The target was a DUF3515 family protein from a Streptosporangiales bacterium, and the sequence used may represent a single domain of it.

Target sequence: MCGCARTPEVSPPRPTGQAASACRALADRLPARVSDEERRETDPSSPFTAAWGDPPITVRCGVRKPAQLTPTAMLFTVDDVDWLPLPQDSDAPTRFYAVERRAYVEVVVPAEHAPASDALVDLGKAIAATIPKDPG

Starting binder, a 75-residue minibinder: MIFPLKPGMTVEVRPYGKREYKVIENDEEKGTIKTTYYNEDDEEIAVIEEKNDYDYYLEIDKDGNIELKKRPIKQ

This is the structural model for those sequences.
């Protein structure tokens, strides 16, 4: 039956200007597989959203600057991509933001697809290739 | 939250504001894990290097602190 695995509902961001242009470039470069999971459609369909696997690893490109990005926030950098992790008290899905670039990219990794590092490495290659750094 | 530091990975851990930071290298060829600390002017201030005899990972706590941790390698 079509739609037996429900299409992930992922709310598309609404970037403008250079952020929107960068996010469209990212959409064209997103990999077919993330953490060995296959890419799937999102609902609604958008160039600013993407999903892999079930439960889905999701990307939202062009989100607003996360409130957690404060002067004391700790970042980790892998392969030239700066990640802001959202602190959590549990094994719930982990949320990351690629920062210091023309567009903020949200990545959510369900616990079922741990370790989250695999997804960040796979997605980071595409991010680094398409979304220029925004030097302050 | 747990982020494995696989062999061959290099991770920089730094505050968003300009301050001291560290670079952690899990060197597969040397079989070592090396943490280099830098001041805000990018000058090296300390180095800790040890054999990579454990499974190393970054632990991100509820306050957003990022610490290098280790656990025994399964036999």

The site comprised a target strand running from Met74 to Val78, the loop preceding it, neighbouring strand residues including Pro85, Thr94 and Phe96, and a helix beginning at Ala116. The starting binder paired its second strand with the Met74 strand and reached the helix with its N-terminal segment. All structures and effects on binding were computed rather than measured.

## Positions 3 and 16

With glutamine in place of Phe3 and aspartate in place of Tyr16, the binder was predicted to underperform the running best, initially the starting design, by a wide margin. No reliable pose emerged. Phe3 had lain against target Phe76, Val78, Ser117 and Leu120, and Tyr16 against Leu69, Leu75 and Glu100. Polar side chains probably suited these largely nonpolar surfaces poorly, although the two mutations could not be separated.

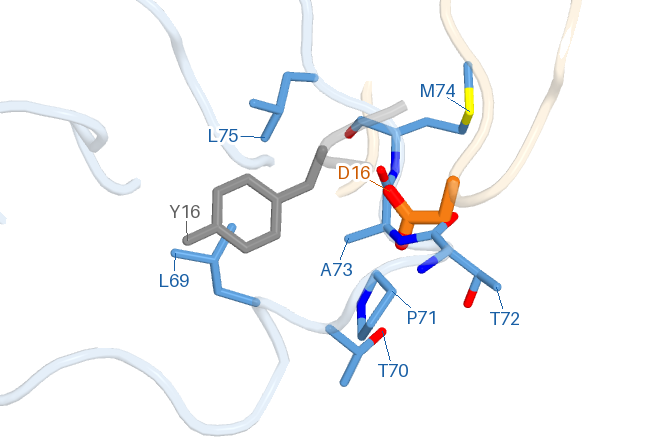
Aspartate in place of Tyr16, overlaid on the earlier pose near target Leu69 to Leu75, with the old side chain gray, the new one orange and target residues blue. Only one of the repeated predictions is pictured each time, with dashes for its possible hydrogen bonds; the text goes by what most predictions agree on, which may be fewer bonds.

## Positions 12 and 14

Valine in place of Glu12, with isoleucine in place of Arg14, greatly worsened predicted binding, and the model could not place the binder with confidence. The original residues had formed backbone hydrogen bonds with target Thr77 and Leu75. Either replacement could in principle do the same, so the contacts left the loss unexplained.

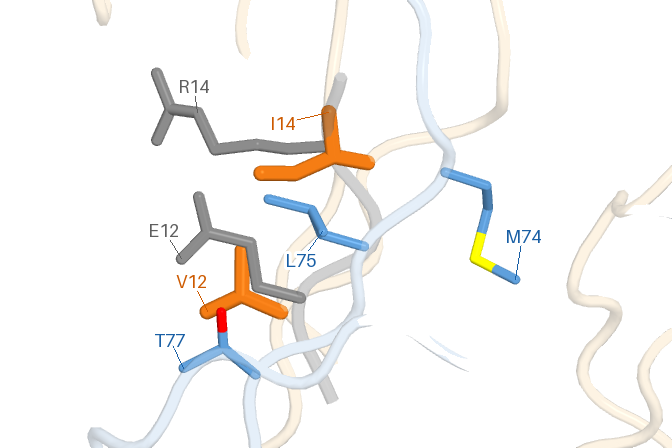
Valine in place of Glu12 and isoleucine in place of Arg14, beside target Met74, Leu75 and Thr77.

## Position 16

Of the running best and a variant with alanine in place of Tyr16, the variant was the better predicted binder, and it was carried forward. Alanine gave up target Leu69 and Glu100, kept Leu75 and the backbone bond to Ala73, and gained Pro71. A small side chain may have let the binder's loop settle more comfortably against the target's.

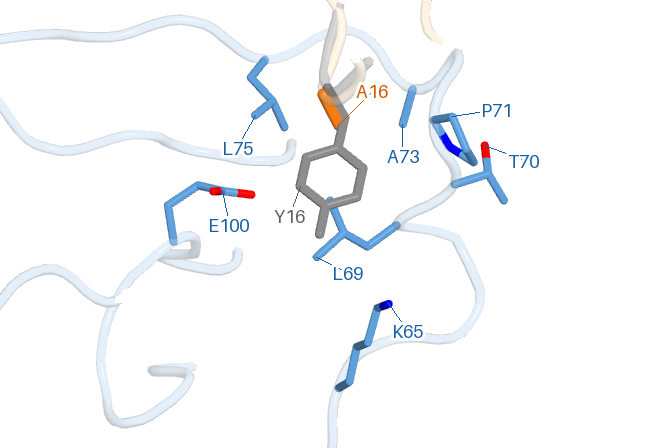
Alanine in place of Tyr16, near target Leu69, Pro71, Leu75 and Glu100.

## Positions 9 and 16

The binder bearing glutamate in place of Met9 and tyrosine in place of Ala16 fell short of the running best in prediction. Position 9 lost its marginal contact with target Val78, while tyrosine regained Leu69 and Glu100, added Thr70 and left Pro71. This agreed with a preference for a smaller residue at 16, though glutamate may have contributed.

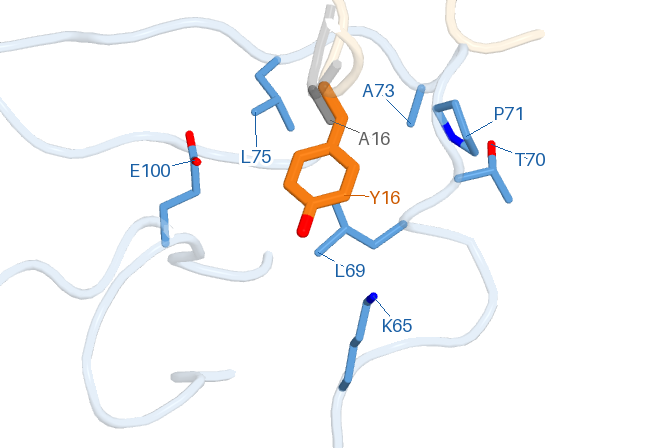
Tyrosine in place of Ala16, near target Leu69, Thr70, Leu75 and Glu100.

## Positions 1 and 12

Asparagine in place of Met1, with isoleucine in place of Glu12, improved predicted binding and became the running best. Asparagine traded packing against target Pro85 and Phe96 for a hydrogen bond to Thr94. Isoleucine, whose branched side chain suits a strand, kept the backbone bond to Thr77 and also packed against that residue. Either mutation could have supplied the gain.

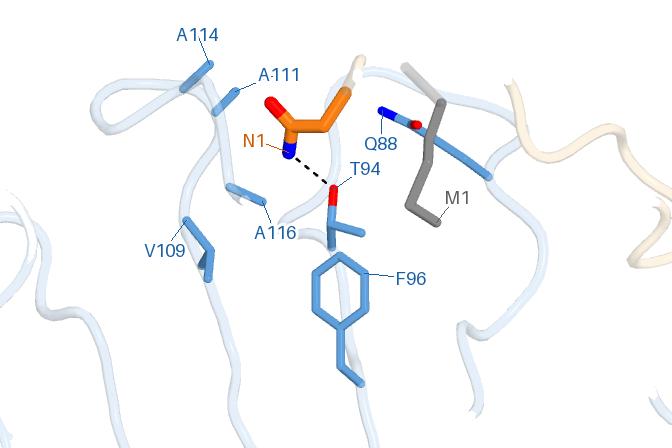
Asparagine in place of Met1, near target Thr94 and Phe96.

## Position 66

Between the running best and a variant with threonine in place of Ile66, the predictions strongly favored the running best. Isoleucine had covered target Met74, Leu75, Phe76 and Pro85, whereas the smaller, more polar threonine made no stable contact. This single mutation pointed to hydrophobic coverage of that patch as central to the interface.

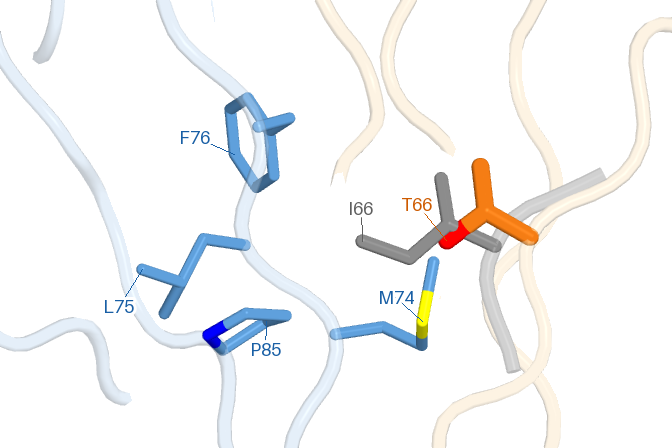
Threonine in place of Ile66, facing target Met74, Leu75, Phe76 and Pro85.

## Position 15

The binder bearing alanine in place of Pro15 was predicted to perform like the running best, which was retained. Alanine still touched target Thr72 but not Met74, and binder Ala16 lost its contacts with Pro71. The proline ring thus appeared dispensable.

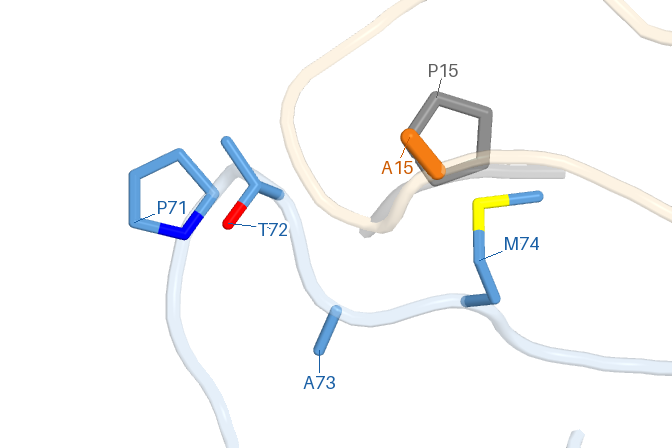
Alanine in place of Pro15, beside target Thr72 and Met74.

## Positions 3 and 14

Histidine in place of Phe3, with tyrosine in place of Arg14, sharply worsened computed binding. Histidine kept only target Ser117, losing Phe76, Val78 and Leu120. Tyrosine preserved the contacts with Leu75 but reduced a salt bridge with Asp82 to a hydrogen bond. Both the lost hydrophobic packing and the lost charge were plausible causes.

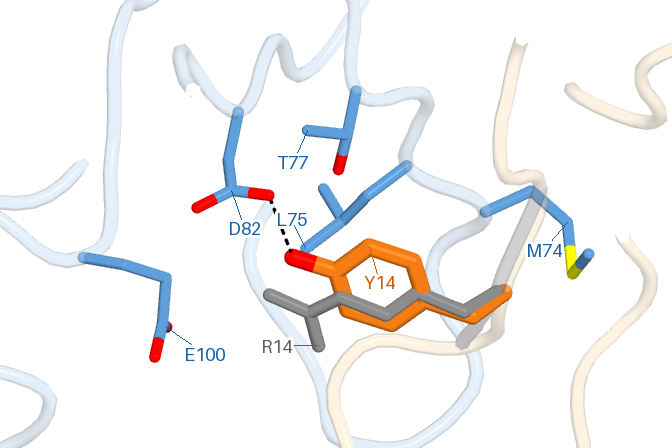
Tyrosine in place of Arg14, near target Leu75, Thr77 and Asp82.

## Positions 6 and 16

Of the running best and a variant with arginine in place of Lys6 and lysine in place of Ala16, the former was expected to bind better. Arginine maintained the salt bridge with target Asp118. Lys16 reached Leu69 and formed a salt bridge with Glu100, but lost Pro71 and Leu75. The new charge pair may have been a poor exchange for close packing, although neither mutation was isolated.

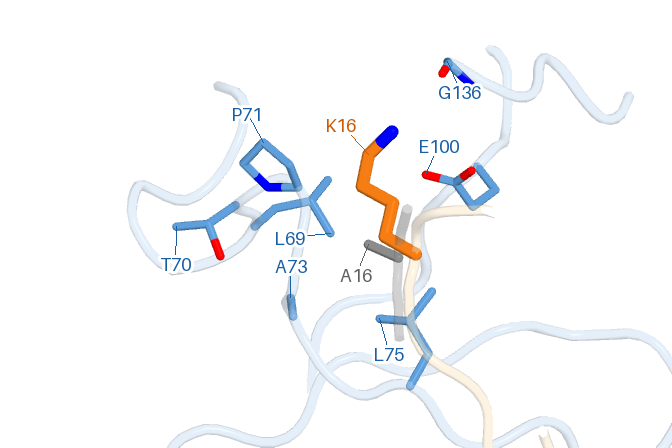
Lysine in place of Ala16, near target Leu69, Pro71, Leu75 and Glu100.

## Position 71

With glutamate in place of Arg71, the binder roughly matched the running best in prediction and was not adopted. Neither side chain engaged the target, which probably explained why reversing the charge mattered so little.

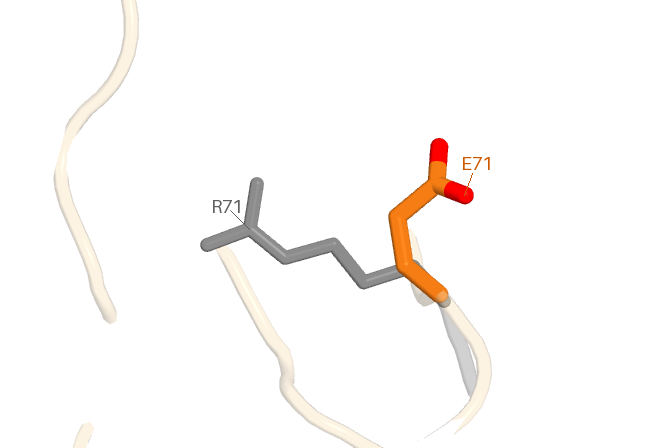
Glutamate in place of binder Arg71, with no target residue close enough to be drawn.

## Positions 1 and 17

Tyrosine in place of Asn1, with tryptophan in place of Gly17, left predicted binding far worse. Tyrosine lost the hydrogen bond to target Thr94 but gained Phe96 and Ala116, while tryptophan added packing on Pro71 to the existing backbone bond. These added contacts did not account for the result. One possibility was that the binder's loop needed a conformation readily adopted only by glycine.

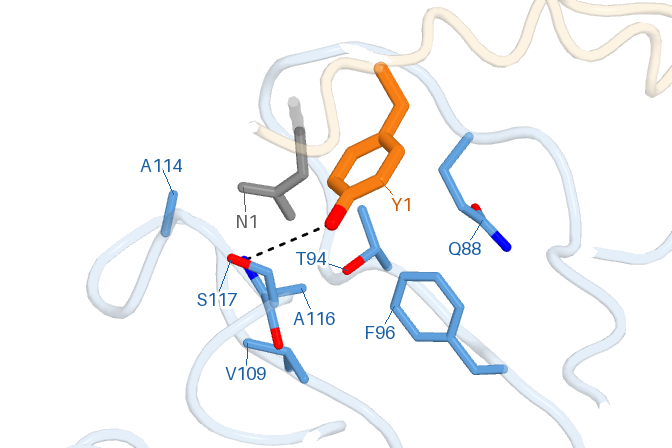
Tyrosine in place of Asn1, near target Thr94, Phe96 and Ala116.

## Position 6

Neither the running best nor a variant with proline in place of Lys6 was clearly the better predicted binder, so lysine stayed. The salt bridge with target Asp118 disappeared, suggesting that it had contributed little, as is common for charge pairs exposed to water.

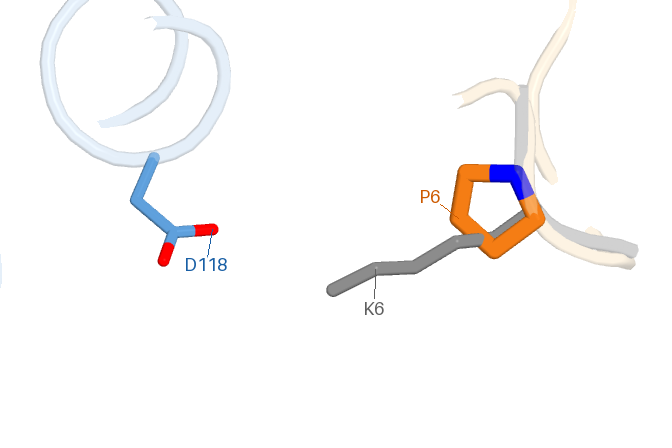
Proline in place of Lys6, near target Asp118.

## Position 13

The binder bearing phenylalanine in place of Val13 was predicted to underperform the running best severely. Valine had only grazed target Met74 and Leu75. The new ring packed on Phe76, but binder Leu58 lost that residue and Ile66 lost Leu75 and Pro85. The added bulk seemed to displace neighbours that already fitted well.

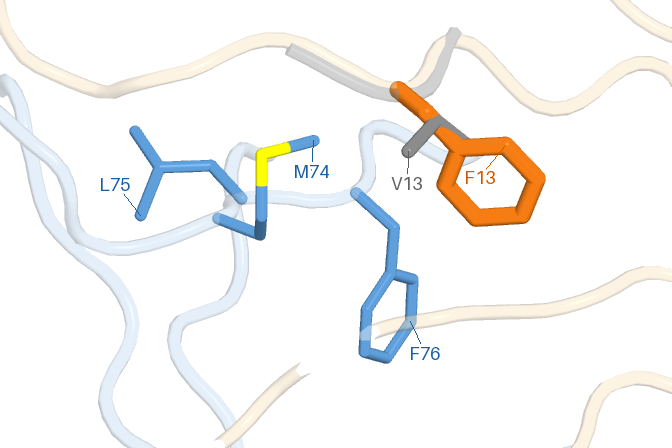
Phenylalanine in place of Val13, against target Met74, Leu75 and Phe76.

## Positions 4 and 16

Tyrosine in place of Pro4, with valine in place of Ala16, improved predicted binding and gave a new running best. Tyrosine kept target Pro115 and added a backbone hydrogen bond to Ser117, perhaps through the amide hydrogen that proline lacks. Binder Ile2 gained packing on Pro85 and Phe96 and a backbone bond to Ala116. Valine extended the packing at position 16 to target Thr70 and Ala73 while retaining Pro71 and Leu75. The credit could not be divided between the mutations.

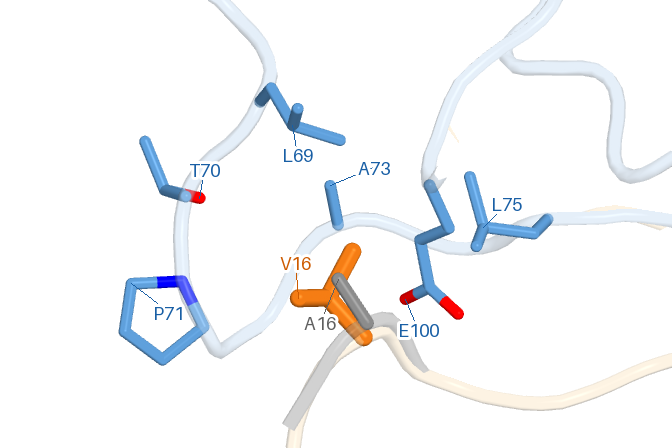
Valine in place of Ala16, among target Thr70, Pro71, Ala73 and Leu75.

## Position 58

Compared with a variant carrying lysine in place of Leu58, the running best remained the better modelled binder. Leucine had packed on target Phe76, whereas lysine made no lasting contact, and binder Ile2 and Ile60 also lost interactions. A charged side chain was probably ill suited to the edge of this hydrophobic patch.

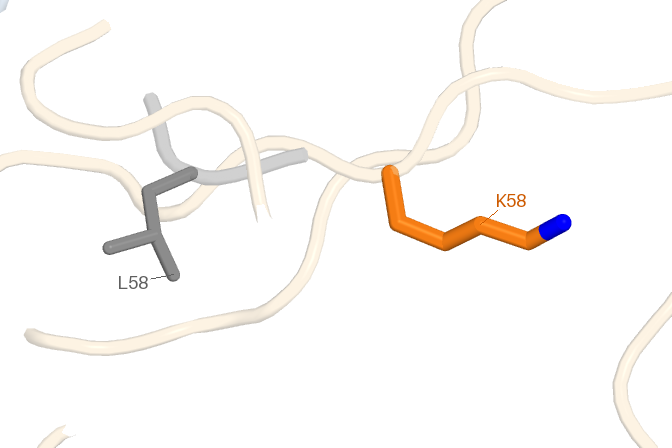
Lysine in place of Leu58, with the old binder overlaid on the new pose and no target residue close enough to be drawn.

## Positions 15 and 58

The binder bearing arginine in place of Pro15 and isoleucine in place of Leu58 performed like the running best in prediction and was not carried forward. Arginine kept target Met74 and hydrogen-bonded to the Thr72 backbone. Isoleucine preserved the Phe76 contact, consistent with position 58 needing hydrophobic character more than one particular shape.

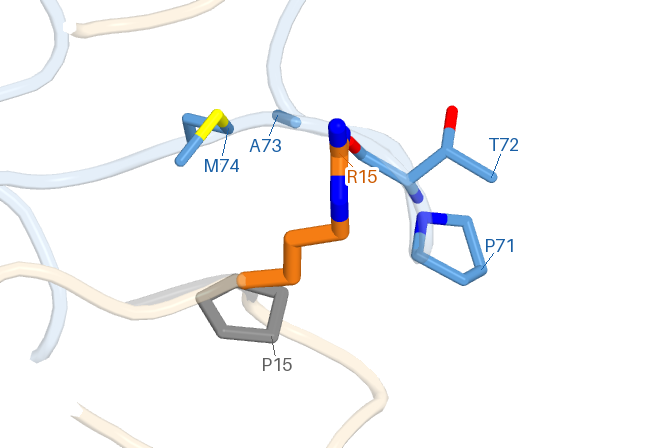
Arginine in place of Pro15, beside target Thr72 and Met74.

## Position 60

Asparagine in place of Ile60 held predicted binding about steady, and isoleucine was retained. Packing on target Pro85, Leu86 and Pro87 dwindled to glancing contact. This stretch apparently mattered less than the patch under binder Ile66.

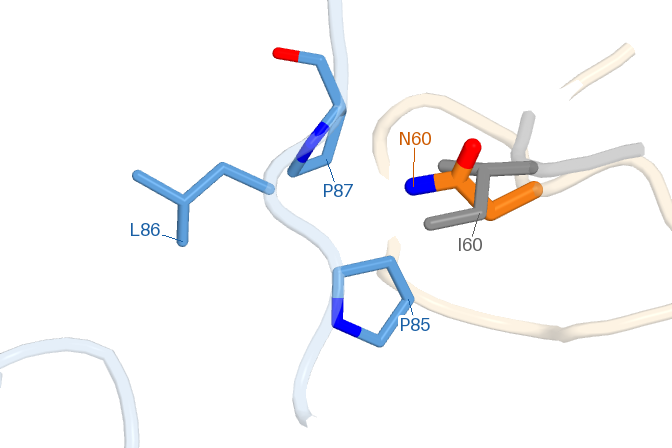
Asparagine in place of Ile60, near target Pro85, Leu86 and Pro87.

## Positions 6 and 61

The predictions scarcely distinguished the running best from a variant with serine in place of Lys6 and tyrosine in place of Asp61, which was set aside. The salt bridge to target Asp118 was again lost without evident cost, and tyrosine, like aspartate, only brushed Pro87.

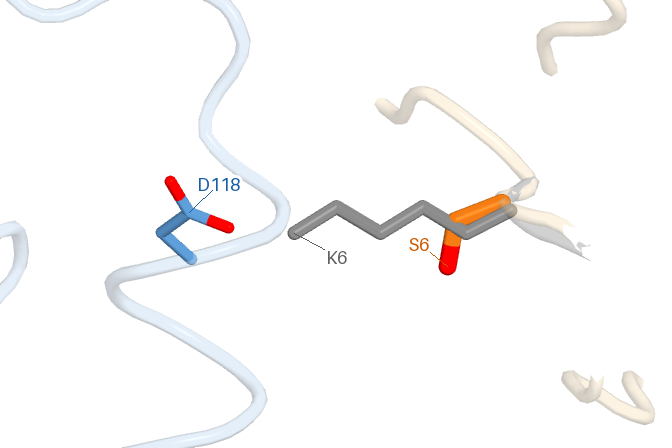
Serine in place of Lys6, near target Asp118.

## Position 12

With lysine in place of Ile12, the binder was expected to perform about as well as the running best, which was kept. Both residues packed on target Thr77 and bonded to its backbone, suggesting that strand pairing mattered more here than side-chain identity.

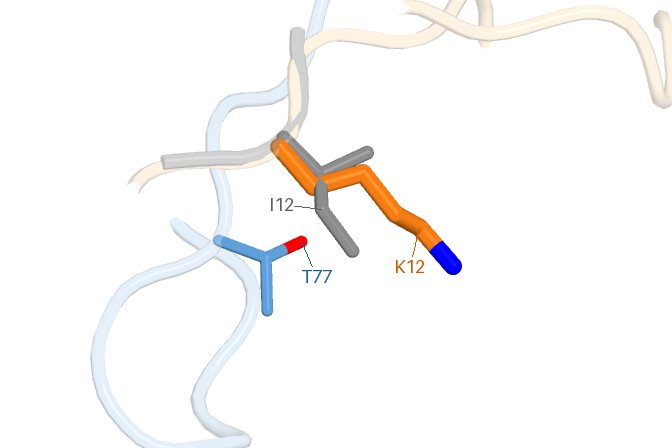
Lysine in place of Ile12, beside target Thr77.

## The resulting design and the target's preferences

The best design overall carried asparagine in place of Met1, tyrosine in place of Pro4, isoleucine in place of Glu12 and valine in place of Tyr16. It was predicted to bind far better than the starting design, with a confidently modelled interface.

Final binder sequence: NIFYLKPGMTVIVRPVGKREYKVIENDEEKGTIKTTYYNEDDEEIAVIEEKNDYDYYLEIDKDGNIELKKRPIKQ

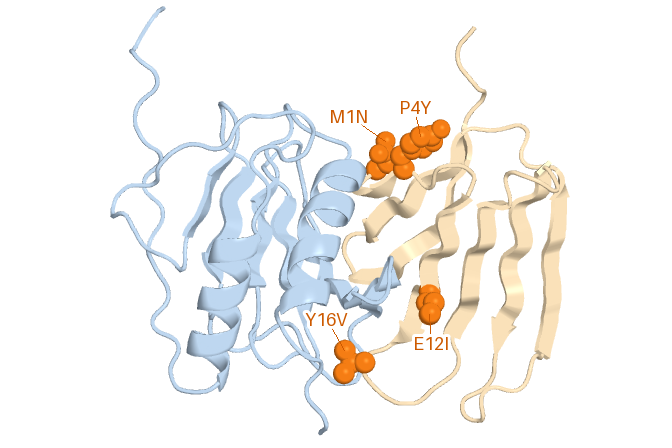
The final complex, with the target pale blue, the binder pale orange and side chains that differ from the start shown as orange spheres.

The predictions favored a binder that paired its backbone with target Pro71, Ala73, Leu75 and Thr77 and covered the surface around Phe76 with well-fitted hydrophobic side chains. Single mutations supported isoleucine at binder position 66, an aliphatic residue at 58 and a compact one at 13. Position 16 did best with alanine or valine against target Pro71 and Leu75. Phe3, Arg14 and Gly17 appeared worth keeping, although each was changed only alongside another mutation, and the same caveat applied to the gains seen with Asn1 and with Tyr4, which bonded to the target helix.

Binder positions 6, 12, 15, 60, 61 and 71 tolerated at least some substitution. The predictions argued against polar or charged residues facing target Phe76, bulk at binder position 13, long side chains at 16, and sacrificing close packing for peripheral salt bridges.